# A minibinder on the strands of a YugN-like protein

The binder covered a stretch of β-strands and adjoining loops on a YugN-like family protein from Paenibacillus, a surface mixing aromatic and charged side chains. The 69-residue minibinder met it with helix 2, helix 3 and the loop between them. All structures and binding outcomes here were computed, with no affinity measurements behind them.

Target sequence: MIIENSGLIGVQSELHHLDDAGEKLGFVRWQWEYYRATYDLKLTDRTSGSEYFLRINTRAVEGKLENPHAVLNIEAVYIGRATFPHGLDYESPIPKHIMETATQRLEQLKQQLV

Starting binder: GSFEEEVVRILRRISKEELEALGPAFWDLTQKYALPGDPEAFAINNAMNKVAFEYLREEEEEEERRRRQ

Modelled complex:
Amino acid sequence: MIIENSGLIGVQSELHHLDDAGEKLGFVRWQWEYYRATYDLKLTDRTSGSEYFLRINTRAVEGKLENPHAVLNIEAVYIGRATFPHGLDYESPIPKHIMETATQRLEQLKQQLV
Amino acid sequence: GSFEEEVVRILRRISKEELEALGPAFWDLTQKYALPGDPEAFAINNAMNKVAFEYLREEEEEEERRRRQ
């Protein structure tokens, strides 16, 4: 599912600040290259045992990763269900309590970055 | 890890242009097919970035050497 109303789209941050703010909220930067980085937060539904990932995709608008002063722009926010064997399913419905937690974490991240 | 080191050794054998093409292609594939934190995808990503950084450092050293001449 694409999250279009997070208030994060278009927010810019230096890499070091985004890494620090994300880490405090449980986001991990698992993949990056010179001009793109993805931050993922794992959310587990204890009722079903299903796992969901809140994903933030960014692009460098100044400098290159991993320069700590490179400026990243948040381009997209997704939430998807972890599937077997691979990948995130963005089409499956997201449980209400998972969506509420994701929304809270996105708002907390926005407060750290603005 | 030792897997990451093996990938680094392989990647040092390709050209800078090949590596620059590989980075975005691997990114697109992992975004589509890998879960976050897949240890092999992560190790390959780290290996590519290490070799890419080596190319950048070599260019900076060559530029510095040219300034001295």

Each trial made swaps in the best design so far and was compared with it.

## Helix 2 and the adjoining loop

Trial 1 was G23V+W27F+T30S. Binder Gly23 had no steady contact, Trp27 lay against target Gln31, Trp32, Arg36, Ala37 and Thr38, and Thr30 hydrogen-bonded to target Gln31. The variant was predicted to bind far better, and all three swaps were kept. Binder Val23 now covered target Glu33 and Tyr34, Phe27 traded target Ala37 and Thr38 for Glu33, and Ser30 kept the hydrogen bond. Binder Glu20 also reached target Tyr34. Burying more of that edge plausibly helped, though no swap was isolated.

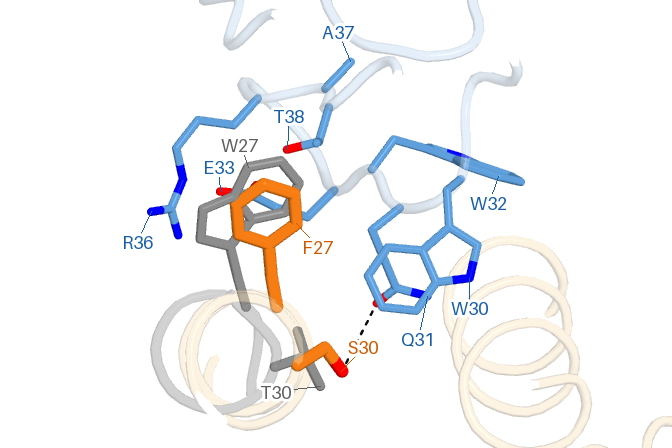
W27F and T30S beside target Gln31, Trp32, Glu33 and Arg36, with old side chains gray, new ones orange and target residues blue. Dashes in these pictures mark polar contacts in a single prediction; the text follows the consensus of the predictions, so the two can differ.

Trial 2, V23P+F27W+F42E, changed binder Val23, Phe27 and Phe42, which rested on target Tyr34, Trp32 and Trp30 respectively. Relative to the best design so far, predicted binding deteriorated sharply. No reliable pose emerged. Proline may have strained the helix, and glutamate would poorly replace a ring against tryptophan.

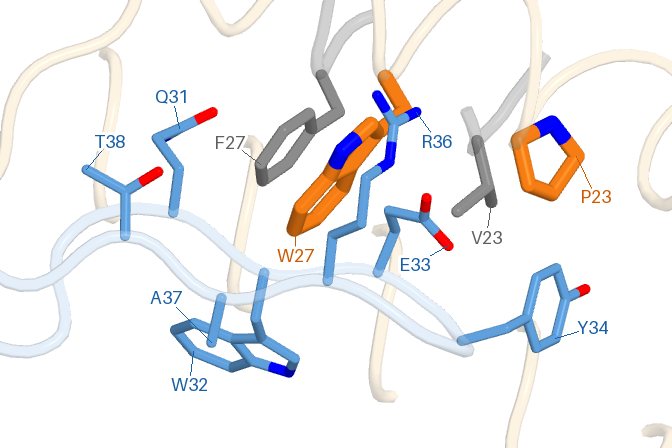
F27W and V23P laid onto the earlier pose, near target Trp32, Glu33 and Tyr34.

Trial 3, F27L+A34S+F42W, replaced binder Phe27, over target Gln31 to Glu33 and Arg36, along with Ala34 and Phe42, both against target Trp30. Association was strongly disfavored in the prediction. The binder could not be placed with confidence; perhaps a hydroxyl and a larger ring together spoiled the fit around target Trp30.

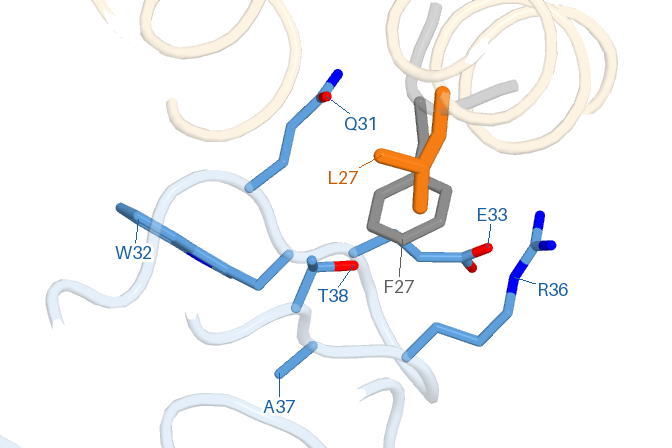
F27L with target Gln31, Trp32, Glu33 and Arg36.

Trial 4 was F27L+Q31I+D38E. Beside the same Phe27, binder Gln31 hydrogen-bonded to target Thr38 and Arg55, while Asp38 grazed target Trp30. These swaps were expected to lower affinity greatly. Binder Leu27 held only target Trp32 and Glu33, Ile31 leaned toward target Trp32 and Arg36 with just a backbone bond to Arg55, and Glu38 made no steady contact. Neighboring contacts also went, suggesting that helix 2 sat less snugly.

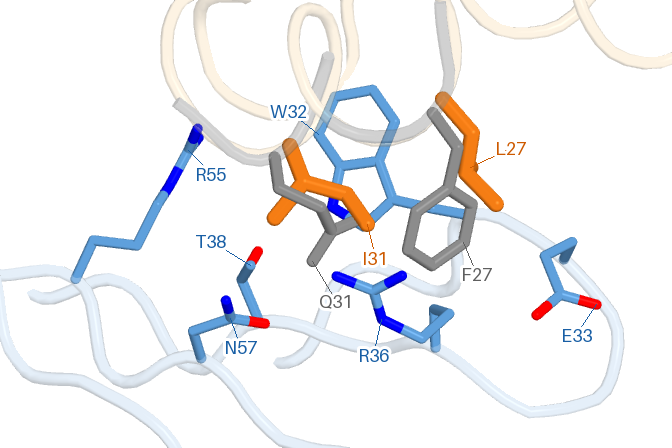
F27L and Q31I near target Trp32, Arg36, Thr38 and Arg55, with the old binder laid onto the new pose.

Trial 5, D28S+Q31Y+P36F, altered binder Asp28, salt-bridged to target Arg36; Gln31, bonded to target Thr38 and Arg55; and Pro36, seated on target Asp40, Phe53 and Leu88. The mutant's modelled binding was much diminished. Its pose was uncertain, but serine cannot form a salt bridge, and two new rings may have crowded the interface.

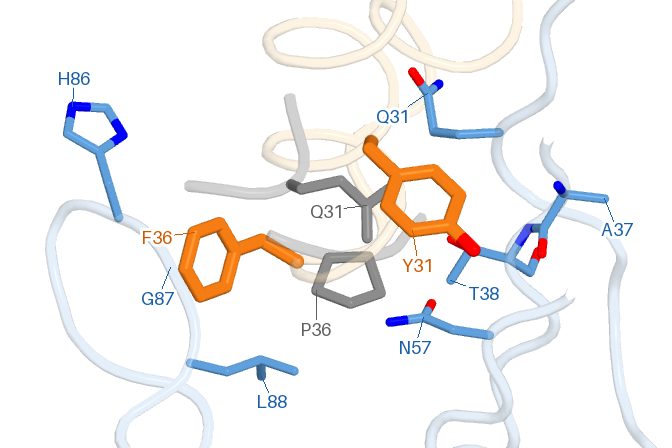
Q31Y and P36F laid onto the earlier pose, near target Thr38, His86, Gly87 and Leu88.

## The loop and helix 3

Trial 6 was K32V+Y33L+F42I. Binder Lys32 brushed target Gly87, Tyr33 shared a backbone hydrogen bond with that glycine, and Phe42 lay on target Trp30. The variant was computed to bind far less strongly. Binder Ile42 still met target Trp30, but Val32 and Leu33 only skimmed the region of target Gly87. The backbone bond vanished and helix 2 shed packing elsewhere, possibly because its end had shifted.

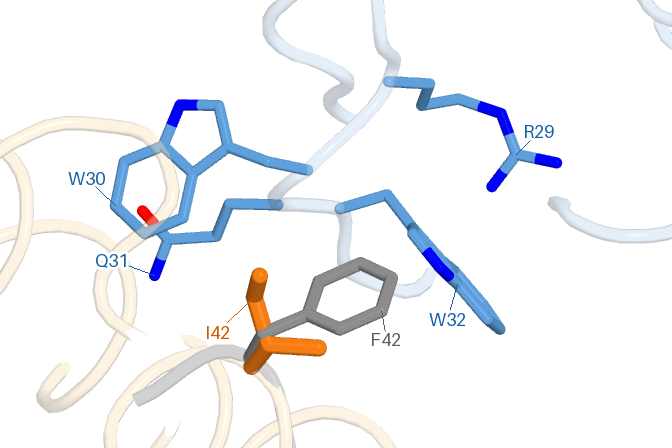
F42I among target Arg29, Trp30, Gln31 and Trp32.

Trial 7, D28F+L35W+P36M, changed binder Asp28, paired with target Arg36; Leu35, on target Ala82; and Pro36, by target Phe53. The variant bound far worse, according to the prediction. It had no trustworthy pose. Added hydrophobic bulk apparently could not make up for losing the charge pair and the loop's rigid proline.

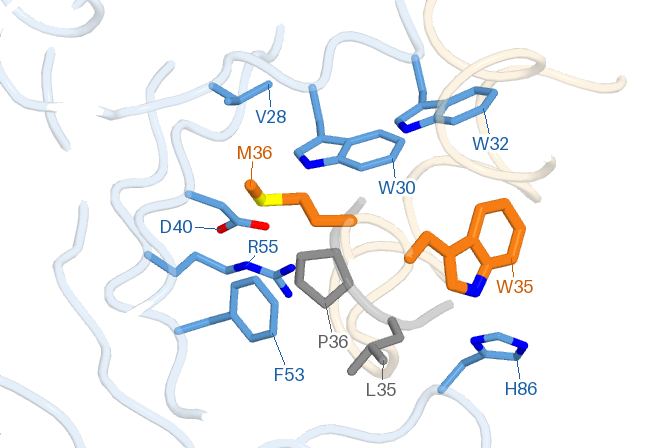
P36M and L35W near target Trp30, Asp40, Phe53 and Arg55.

Trial 8 was Y33L+F42Y+N49H. Binder Tyr33 bonded to target Gly87, Phe42 touched target Trp30, and Asn49 hydrogen-bonded to target Trp32. Predicted binding declined. Binder Tyr42 and His49 preserved their predecessors' contacts, with histidine adding target Glu33, but Leu33 again lacked the backbone bond. That recurring loss was a plausible cause.

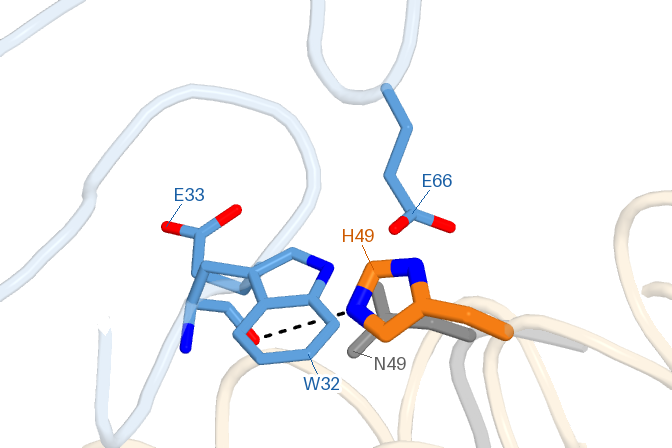
N49H with target Trp32, Glu33 and Glu66.

Trial 9 was D38E+A41E+N45G. Binder Asp38 grazed target Trp30, Ala41 bonded through its backbone to target Gln31, and Asn45 lay on target Gln31 and Trp32, bonding to the latter's backbone. Modelled association was heavily disfavored. No dependable pose resulted. Glycine removed a hydrogen-bonding side chain and may have loosened the helix, while Glu41 may have lacked room.

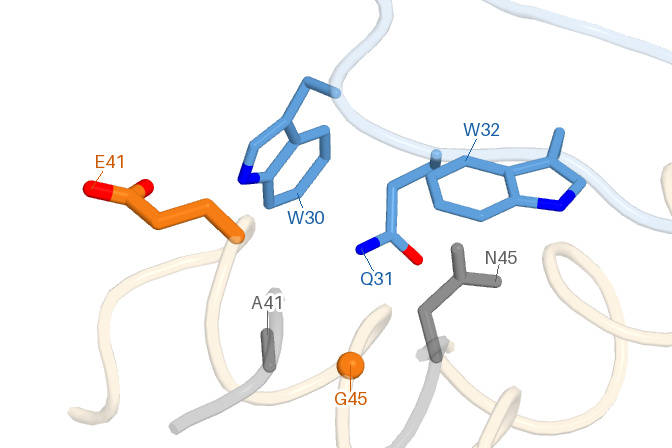
A41E and N45G laid onto the earlier pose, beside target Trp30, Gln31 and Trp32.

Trial 10 was A25L+P36G+G37T. Binder Ala25 had no steady partner, Pro36 sat on target Asp40, Phe53 and Leu88, and Gly37 brushed target Trp30. Affinity was expected to fall steeply. The placement was unresolved; removing both proline and glycine could well have reshaped the turn.

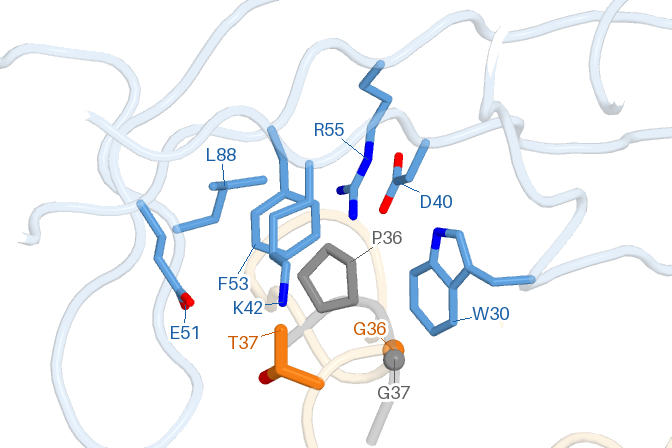
P36G and G37T near target Trp30, Asp40, Phe53 and Leu88.

Trial 11, F27Y+D38E+N45P, changed binder Phe27 and Asn45, both against target Gln31 and Trp32, and Asp38, at the edge of target Trp30. Predicted binding was greatly diminished. Again there was no credible pose. Proline cannot supply the side-chain hydrogen bond of asparagine and probably disturbed helix 3, so this said little about Tyr27.

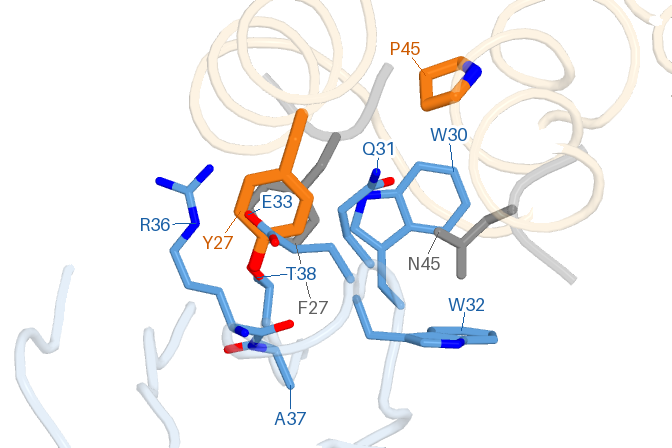
F27Y and N45P around target Gln31, Trp32 and Arg36.

## Across the aromatic patch and its rim

Trial 12 was E20L+F27L+A34W. Binder Glu20 rested on target Tyr34, Phe27 on target Gln31 to Glu33 and Arg36, and Ala34 on target Trp30. The variant was modelled as binding less strongly. Binder Leu20 made a backbone bond to target Tyr34, and Leu27 retained all of phenylalanine's partners, but Trp34 only skimmed target Trp30, His86 and Gly87. Binder Gln31 and Asn49 lost hydrogen bonds to target Arg55 and Trp32, though Gln31 gained a backbone one. The large ring may have nudged the interface out of register.

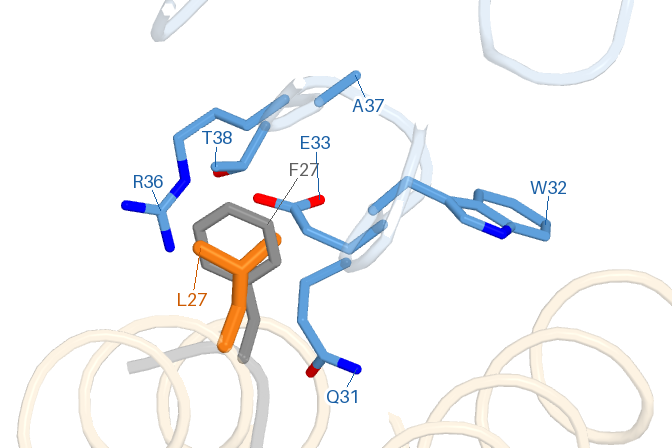
F27L against target Gln31, Trp32, Glu33 and Arg36.

Trial 13 was A21E+P39E+N46R. Binder Ala21 and Pro39 had no steady contacts, and Asn46 just reached target Trp32. The variant was predicted to bind better and became the best design so far. Neither glutamate engaged the target, but binder Arg46 lay against target Trp32, where a cation–π interaction was conceivable. Binder Pro24 gained target Glu33 and Tyr34, and Phe42 gained target Val28. The glutamates might also have helped indirectly.

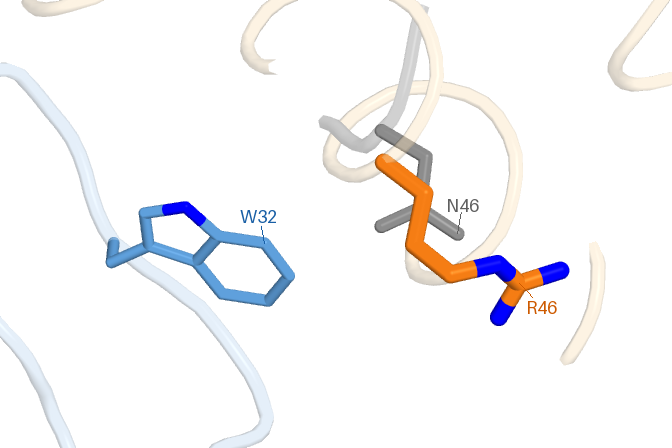
N46R beside target Trp32.

Trial 14 was F27L+F42D+F53N. Binder Phe27 held its usual site, Phe42 now spanned target Val28, Trp30 and Trp32, and Phe53 brushed target Glu66. Computed binding deteriorated markedly. The pose shifted: binder Leu27 kept only target Glu33 and Arg36, Asp42 scarcely reached target Trp32, and Asn53 had no steady partner. Binder Glu20 and Val23 left target Tyr34. Stripping three rings probably removed too much nonpolar contact.

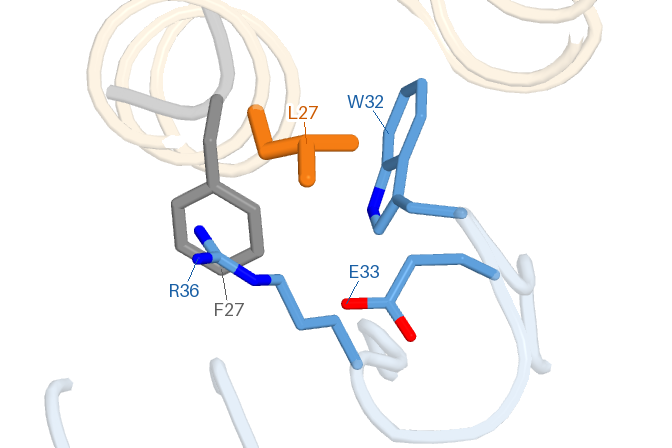
F27L near target Trp32, Glu33 and Arg36, with the old binder laid onto the new pose.

Trial 15 was Q31M+K32E+L35Y. Binder Gln31 hydrogen-bonded to target Thr38 and Arg55, Lys32 grazed target Gly87, and Leu35 touched target Ala82 and Gly87. Predicted association was favored over the best design so far, and the swaps were carried forward. Binder Met31 packed against glutamine's former partners, Tyr35 extended to target Phe53 and Leu88, and Glu32 remained peripheral. Broader packing seemed to outweigh the lost hydrogen bonds. Flexible methionine may have fitted where branched isoleucine and bulky tyrosine had not, although each came with other swaps.

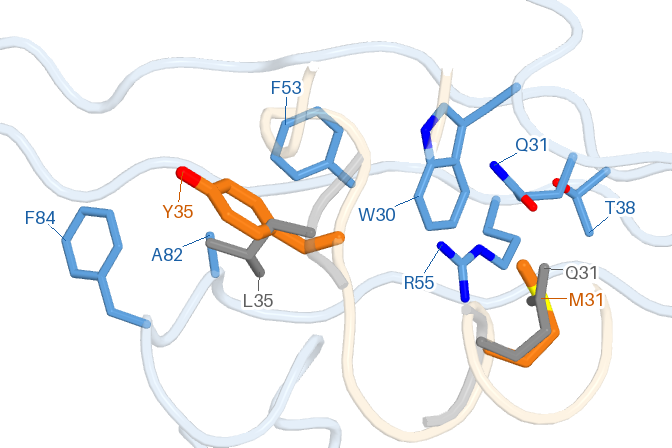
L35Y and Q31M with target Thr38, Phe53, Arg55 and Ala82.

Trial 16, L19Y+P24R+A52I, surrounded target Tyr34, which binder Leu19 brushed and Pro24 and Ala52 packed against. The swaps were expected to reduce affinity substantially. No convincing pose was found; three larger side chains may have overfilled the space around that ring.

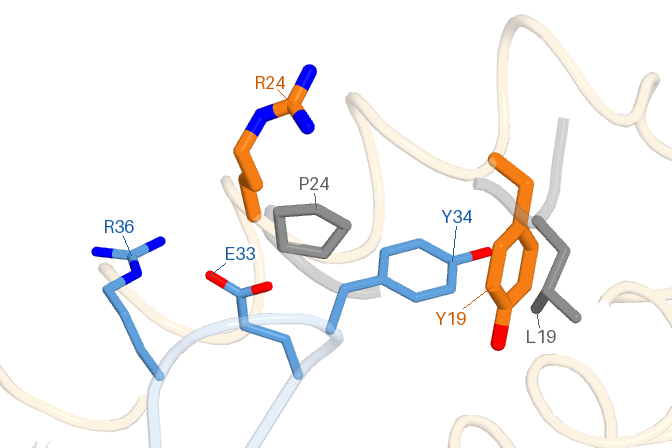
P24R and L19Y near target Glu33, Tyr34 and Arg36.

## What the surface wants

The best design overall came from trial 15, combining its swaps with those of trials 1 and 13, and was predicted to bind far better than the start.

Final binder: GSFEEEVVRILRRISKEELEELVPAFFDLSMEYAYPGDEEAFAINRAMNKVAFEYLREEEEEEERRRRQ

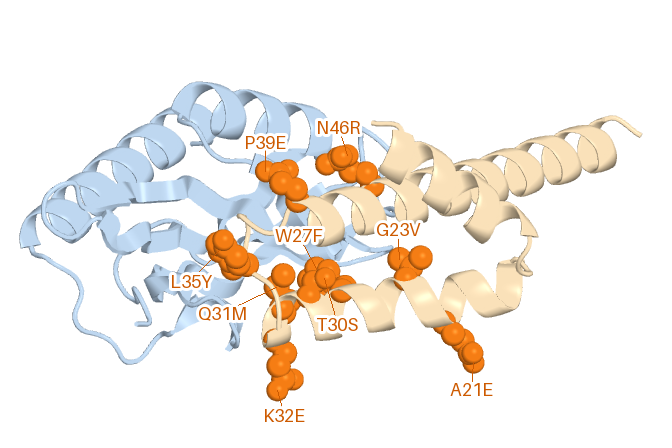
The whole final complex, with the target pale blue, the binder pale orange and side chains that differ from the start as orange spheres.

Swaps always came in groups, so preferences at single positions remain inferences. The predictions favored close packing around target Trp30, Trp32 and Tyr34: phenylalanine at binder positions 27 and 42, arginine at 46, and compact side chains at 23, 24, 34 and 52. They favored binder Met31 over target Thr38 and Arg55, and Tyr35 with Pro36 against target Phe53. The polar anchors were binder Asp28, paired with target Arg36, and Ser30, Asn45 and Asn49, hydrogen-bonding along target Gln31 and Trp32.

The predictions argued against new prolines or glycines within the helices, acids at binder position 42, leucine at 27 or 33, replacing the loop's Pro36, and extra bulk around target Tyr34.